The target was the bacterial nucleoid-associated protein ENW10_11795.

Target sequence: MPVADIDLSALLKQAQALQEQFKRMQEEAASKTVEAQSGGGMVRVTADGSMRIRKIEIDPMLIGANDKAMLEDLIVVAVNDALARAQSLVTEQLGRLGPLAGLKLPGFGD

Starting nanobody, numbered sequentially along the chain: QVQLVESGGGLVQPGRSLRLSCAASGYTSSIRLTAWYRQAPGKQRELVASITSSGNANYADSVKGRFTISRDNGKNTVYLQMNSLKPEDTAVYYCNVAPHDYWGQGTQVTVSS

Folding the sequences together gives this model.
Amino acid sequence: MPVADIDLSALLKQAQALQEQFKRMQEEAASKTVEAQSGGGMVRVTADGSMRIRKIEIDPMLIGANDKAMLEDLIVVAVNDALARAQSLVTEQLGRLGPLAGLKLPGFGD
Amino acid sequence: QVQLVESGGGLVQPGRSLRLSCAASGYTSSIRLTAWYRQAPGKQRELVASITSSGNANYADSVKGRFTISRDNGKNTVYLQMNSLKPEDTAVYYCNVAPHDYWGQGTQVTVSS
């Protein structure tokens, strides 16, 4: 289809619809959670798709170990794993938009 | 990567003792906590004892006073000395290291007349 025949109003509406779908996807991802753990479950972390930590749970036996540096290391590992899982959640949501997100529009981007 | 090999399990009579070993290899300098877990048939895996890289030990209430966790000065092997064994201690015992969770294959402990 020649570029001169493109209806710019229709193209703008298509772009606006895609933008709204993307915003809805982000909001849906933010409402979903993932969990990760370290130390066999002695630290458990919950994160959401907006990349926020919702909850950290620490087993009392780990507190009784009285080793601050070790506790910190276990927390760091669990938090990073939870955030990686949250990022995978977002990537999966983007995959559900994949055909629309990857659509090349006539005349767009050369 | 860390590899763990448990050993020392077996069949023993109530009141006897066993000593489990957990030998670690690979990137062992990353280990901050070593723990023993156990899982009996039909039950959830439970924490039994743990020892930090600095040597601080902790125990589940069910094994306090009977089990002792210790570490070789070379830092590559952690032991679980299990005294006064009871039929309720029958389980597969697993070694775990943290913060990057690696698990051994497990060793069977059976306490039976």

All structures and effects on binding came from a structure prediction model and its scoring of the interface, not from measurement.

The first candidate combined p.Arg32Leu in the nanobody's CDR1 with p.Asp101Asn in CDR3, and predicted binding was reduced. In the parent, Arg32 packed against target Ala69 and Met70 and formed a salt bridge with Asp73, while Asp101 hydrogen-bonded to the backbone of target Gly39 and Gly40. Both charges were removed, and the complex could not be modelled reliably.

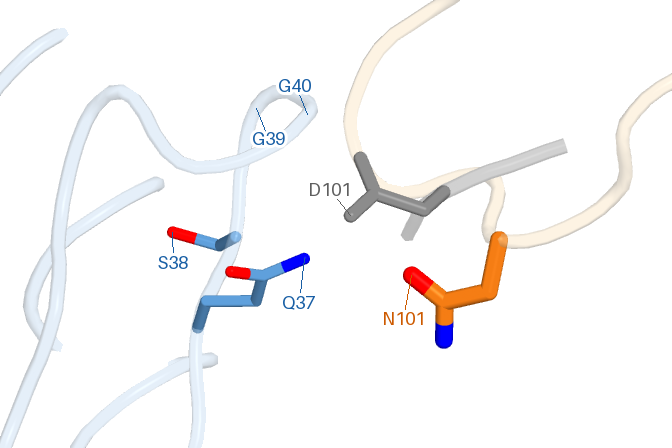
Substitution p.Asp101Asn, overlaid on the parent's pose near target Gln37 to Gly40, with the old side chain gray, the new one orange and target residues blue. Dashes in these pictures mark polar contacts in a single prediction; a bond that most other predictions lack is treated as absent in the text.

With p.Asn58His in CDR2, the modelled interaction got weaker. Asn58 had rested on target Met61 and hydrogen-bonded to the Gly64 backbone. The candidate's pose was uncertain, but a bulkier ring may have been unable to reproduce the amide's geometry.

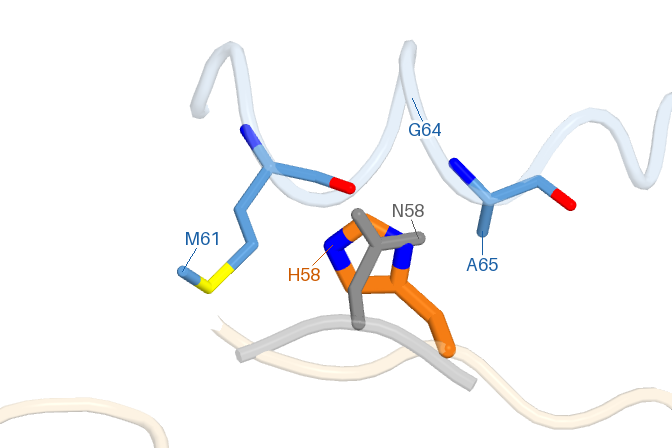
Substitution p.Asn58His with target Met61, Gly64 and Ala65.

The CDR1 pair p.Arg32Lys and p.Leu33Arg was inferior by the score. Binder Leu33 had packed against target Met42 and Met70, a nonpolar setting in which a charge would probably be costly. No dependable pose emerged, and shortening the side chain at 32 may also have mattered.

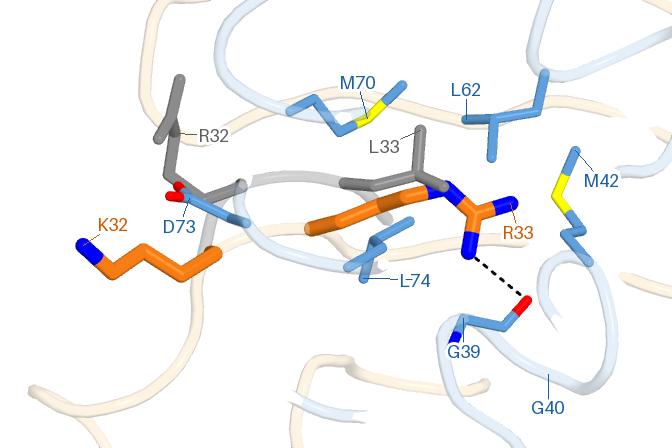
Substitutions p.Arg32Lys and p.Leu33Arg with target Met42, Met70, Asp73 and neighbours.

Combining p.Arg32Val with p.Asp101Gln was predicted to diminish binding. Valine could not form the parent's salt bridge to target Asp73, and glutamine offered the target's glycine loop a longer, neutral partner. The model did not settle on a pose, leaving either explanation open.

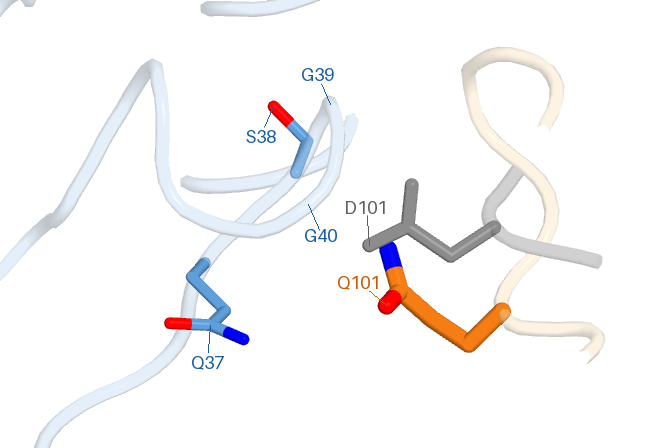
Substitution p.Asp101Gln, overlaid on the parent's pose near target Gln37 to Gly40.

For p.Thr52Leu in CDR2 with p.Pro99Tyr in CDR3, predicted binding was reduced. Binder Thr52 had only grazed target Ala65, Asp67 and Met70, whereas Pro99 lay against Asp73, Leu74 and Val77 on a target helix. Losing proline's compact, rigid ring was a possible cause, although the new contacts could not be resolved.

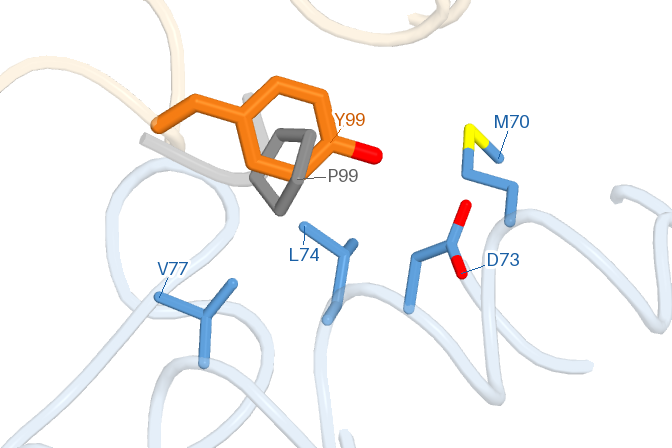
Substitution p.Pro99Tyr with target Met70, Asp73, Leu74 and Val77.

A candidate carrying p.Leu33Phe and p.Ala98Tyr in CDR1 and CDR3 was inferior by the score. Binder Leu33 had contacted the target's Met42 and Met70, and Ala98 its Leu74. Two aromatic rings may have crowded this hydrophobic patch, but the placement was too uncertain to tell.

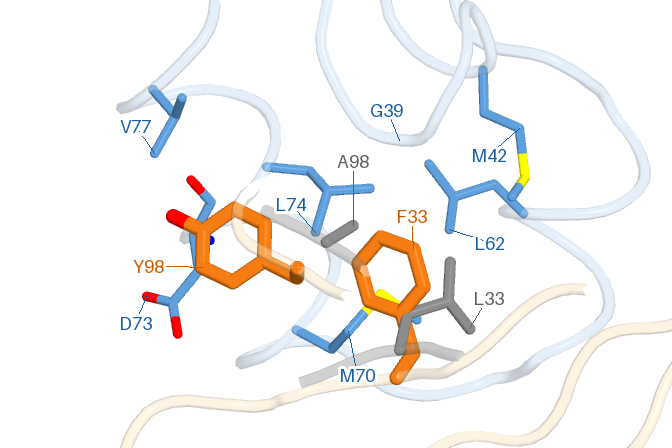
Substitutions p.Leu33Phe and p.Ala98Tyr, overlaid on the parent's pose near target Met42, Met70 and Leu74.

The modelled interaction got weaker with p.Thr52Tyr and p.Asn56Trp in CDR2. Two small polar residues became large aromatics, and the amide that had hydrogen-bonded to the backbone of target Ala65 was removed. No trustworthy pose was available to separate their effects.

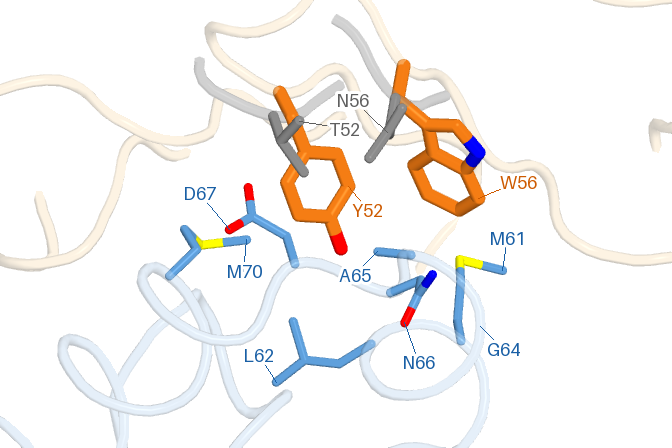
Substitutions p.Thr52Tyr and p.Asn56Trp with target Gly64 to Asp67 and neighbours.

Pairing p.Arg32Lys with p.Ser54Lys in CDR2 was predicted to boost binding. Binder Ser54 had scarcely reached target Asp67, whereas Lys54 packed against it and formed a salt bridge. Lys32 gave up the bridge to target Asp73 and only brushed that residue and Met70. The new ion pair plausibly outweighed the loss, though neither substitution was tested alone. This candidate became the parent.

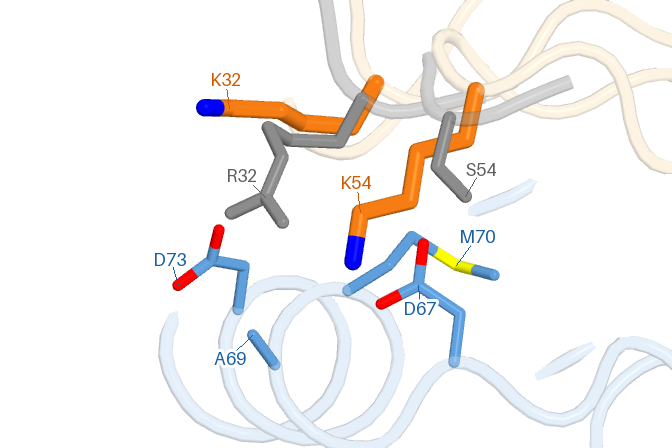
Substitutions p.Arg32Lys and p.Ser54Lys with target Asp67, Ala69, Met70 and Asp73.

Introducing p.Ser30Asp and p.Thr34Ala into CDR1 reduced predicted binding. Neither original residue had touched the target consistently, and the candidate's pose was unreliable, so the contacts did not explain the result.

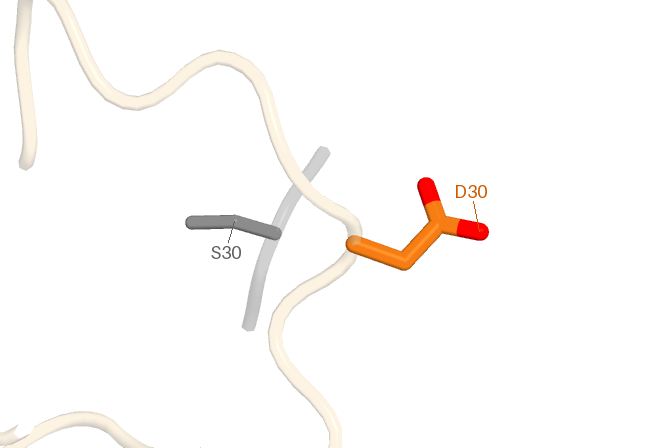
Substitution p.Ser30Asp, with no target residue near enough to be drawn.

The single substitution p.Lys54His was predicted to diminish binding. Histidine is shorter and mostly uncharged at neutral pH, making it a poor replacement in the salt bridge with target Asp67. That reading remained an inference, as no clear pose was obtained.

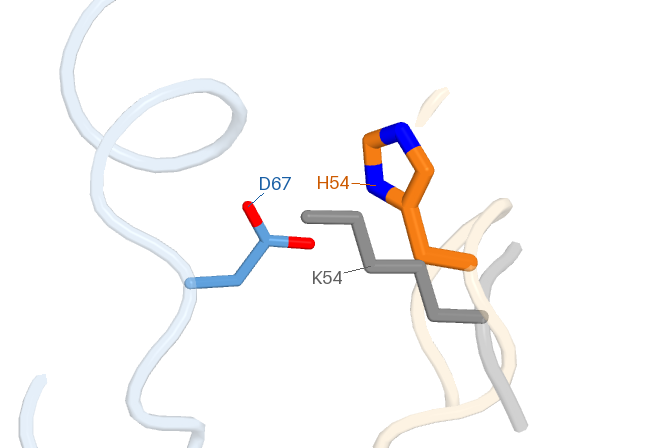
Substitution p.Lys54His with target Asp67.

With p.Pro99Leu, the modelled interaction got much weaker. Binder Pro99 had packed against target Asp73, Leu74 and Val77, and its replacement left the complex poorly defined. Because leucine is also nonpolar, the result suggested that proline's shape or its restraint of CDR3 mattered beyond hydrophobicity.

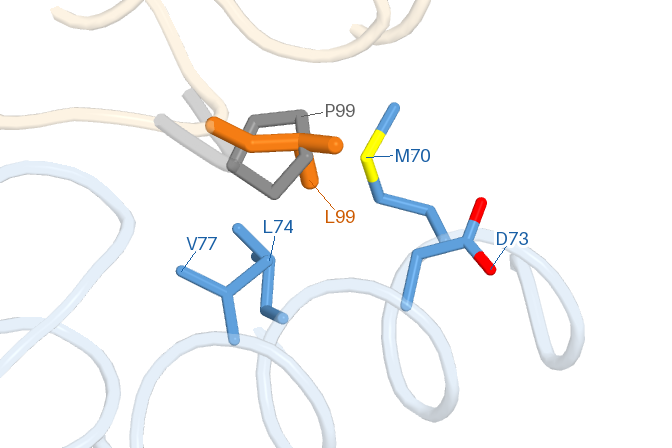
Substitution p.Pro99Leu with target Met70, Asp73, Leu74 and Val77.

Predicted binding was improved by p.Ser50Ala in CDR2. Both serine and alanine made only glancing contact with target Met42 and Met61, so the contacts did not account for the gain. Removing a hydroxyl beside two methionines may have lowered the cost of excluding water. The substitution was carried forward.

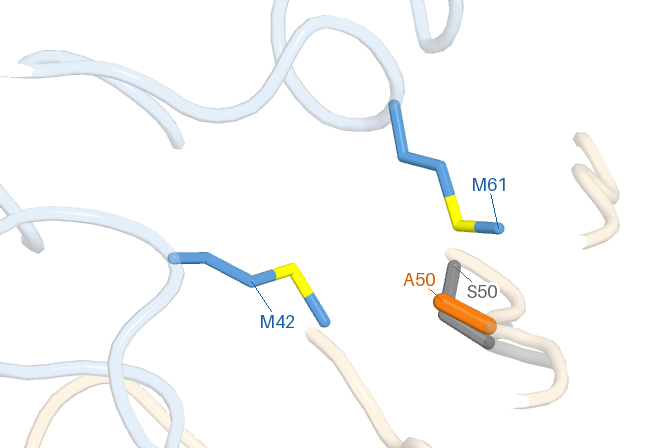
Substitution p.Ser50Ala with target Met42 and Met61.

The candidate with p.Lys32Asp and p.Ala50Val was superior by the score. Binder Val50 packed against target Met42, which alanine had only skimmed, while Asp32 retained little of the contact Lys32 had by then made with target Met70. Elsewhere, binder Thr52 gained packing and a hydrogen bond with target Asp67, and Asn56 bonded to the target's Asn66 backbone, although Asn58 stopped packing on target Met61. Better filling beside Met42 was a plausible contributor, but was not isolated. Both substitutions entered the parent.

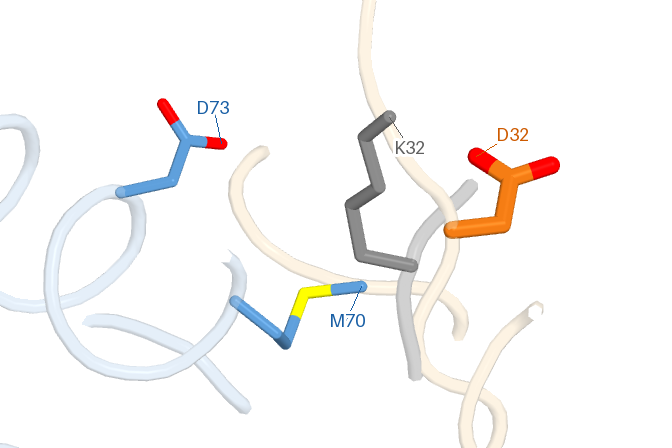
Substitution p.Lys32Asp with target Met70 and Asp73.

Together, p.Ala98Tyr and p.Pro99Ser were predicted to diminish binding greatly. Binder Tyr98 still packed on target Leu74, but Ser99 left Leu74 and Val77 and only grazed Gly39 and Gly40. Binder Asp101 lost its contacts with target Ser38 and Gly39, suggesting that CDR3 had shifted. Added packing by binder Leu33 and Val50 evidently did not compensate.

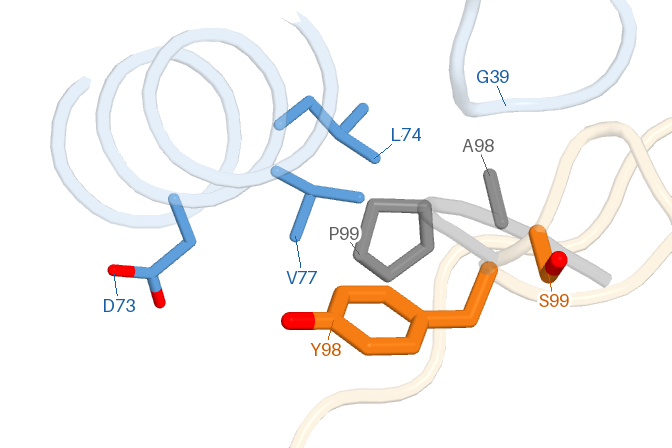
Substitutions p.Ala98Tyr and p.Pro99Ser near target Gly39, Asp73, Leu74 and Val77, with the parent overlaid on the new pose.

The combination of p.Pro99Phe and p.Asp101Glu was far inferior by the score. Binder Phe99 kept proline's contacts with target Leu74 and Val77 and added Met70 and Asp73. Glu101 preserved the backbone hydrogen bonds to target Gly39 and Gly40, and binder Asn96 gained one to Gly40. These contacts did not explain the decline; strain from longer side chains or the loss of proline's rigidity was possible.

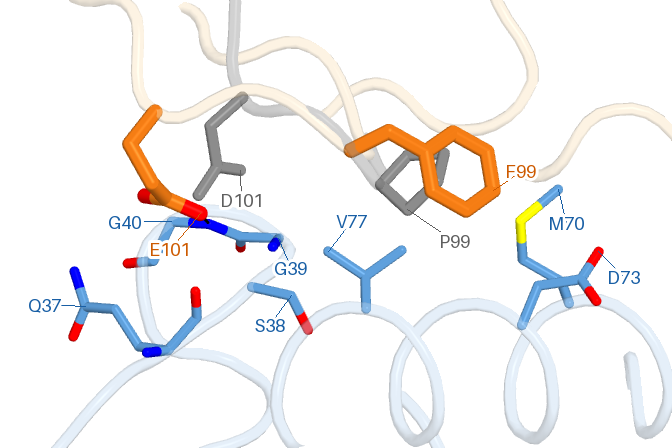
Substitutions p.Pro99Phe and p.Asp101Glu with target Gln37 to Gly40, Met70, Asp73 and Val77.

Predicted binding was sharply reduced by p.Lys54His with p.Ala98Phe. Binder His54 packed on target Asp67, as Lys54 did in this parent, and also hydrogen-bonded to it. Phe98, however, lay against target Gly39 and Gly40 instead of Leu74. Despite some new packing elsewhere, binder Tyr37 and Asn56 lost their hydrogen bonds to the target backbone, and Leu33 lost target Met70. The ring may have displaced the interface, but His54 had already been unfavorable alone.

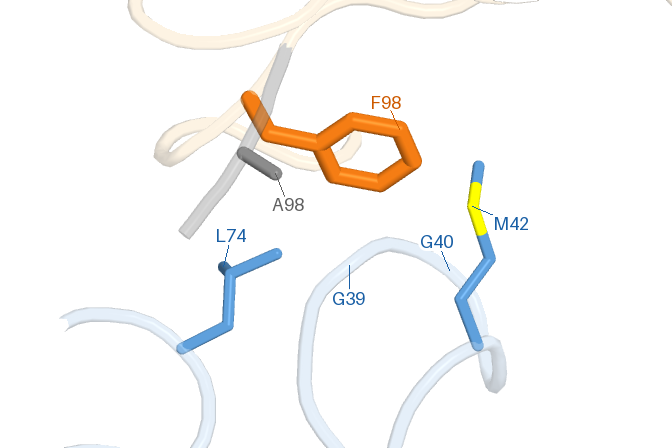
Substitution p.Ala98Phe with target Gly39, Gly40, Met42 and Leu74.

The modelled interaction got much weaker with p.Asp32Thr and p.Leu33Glu. Binder Thr32 remained marginal, like aspartate. Glu33 kept target Met70 but lost Met42, and binder Ala98 and Pro99 both lost target Leu74. A carboxylate in the hydrophobic patch was the likelier cause, although the substitutions were not separated.

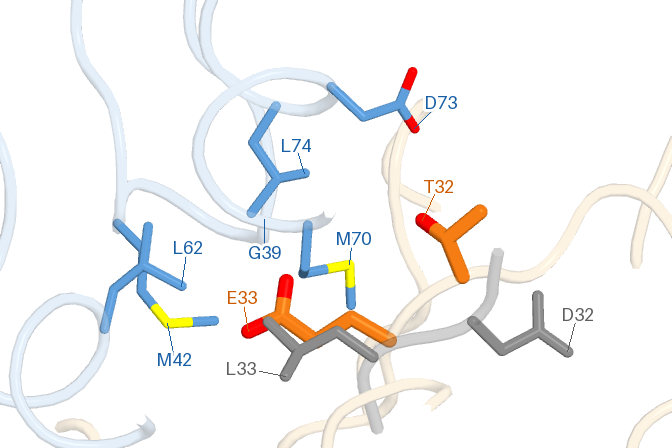
Substitutions p.Asp32Thr and p.Leu33Glu with target Met42, Met70, Leu74 and neighbours.

On its own, p.Asp101Thr was predicted to diminish binding. Binder Thr101 packed on target Gly40 and kept the hydrogen bond to its backbone, but lost the bond to Gly39 and the packing on Ser38 and Gly39. Binder Pro99 gained a backbone hydrogen bond with target Gly39, and Leu47 reached target Asp59, without offsetting the loss. A single hydroxyl probably served this loop less well than a carboxylate.

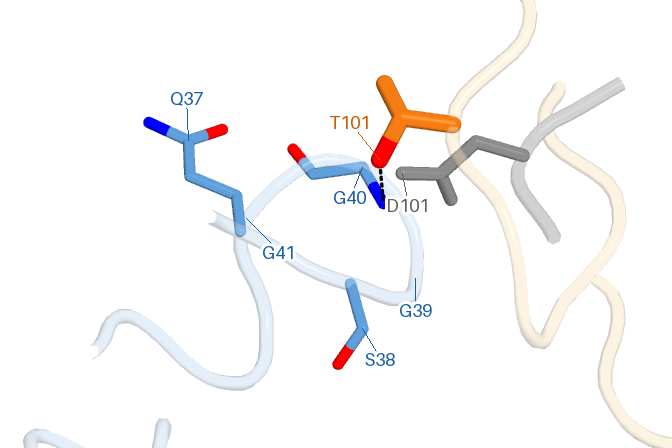
Substitution p.Asp101Thr with target Gln37 to Gly41.

The best design carried p.Arg32Asp, p.Ser50Val and p.Ser54Lys relative to the start. Its predicted binding was greatly improved, and its interface was modelled with moderate confidence.

Final sequence: QVQLVESGGGLVQPGRSLRLSCAASGYTSSIDLTAWYRQAPGKQRELVAVITSKGNANYADSVKGRFTISRDNGKNTVYLQMNSLKPEDTAVYYCNVAPHDYWGQGTQVTVSS

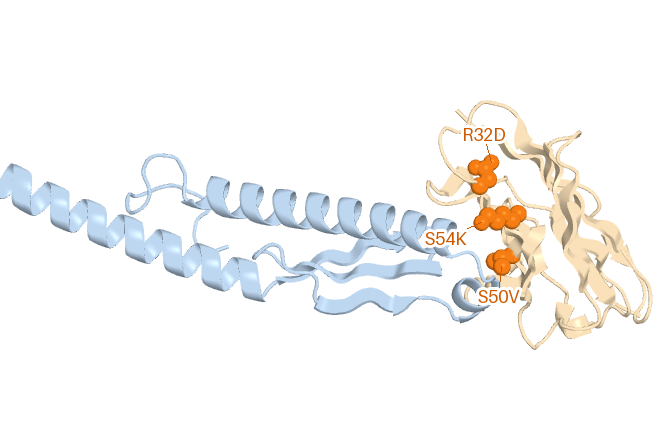
The final complex, with the target pale blue, the binder pale orange and side chains differing from the start as orange spheres.

Overall, the predictions favored modest nonpolar side chains against the target's hydrophobic surface: binder Leu33 on Met42 and Met70, framework Leu47 on Met42 and Met61, Val50 on Met42, Ala98 on Leu74, and Pro99 on Leu74 and Val77. Around this patch they favored polar partners. Binder Asp101 and framework Tyr37 hydrogen-bonded to the target's glycine loop, with Trp103 packed on Gly40, while binder Asn56 and Asn58 bonded to the backbone of target Ala65, Asn66 and Met61. Target Asp67 was best met by binder Thr52 and Lys54, although the final model showed Lys54 packing rather than forming a salt bridge. The starting bridge from binder position 32 to target Asp73 was dispensable.

The predictions disfavored replacing binder Pro99 or Asp101 and placing histidine at 54 or 58. Candidates with a charge at 33, or aromatic rings at 33, 52, 56 or 98, also fared worse, though these were only tested alongside other substitutions. The modelled preference was for compact hydrophobic packing bordered by hydrogen bonds to the target backbone, rather than for added bulk.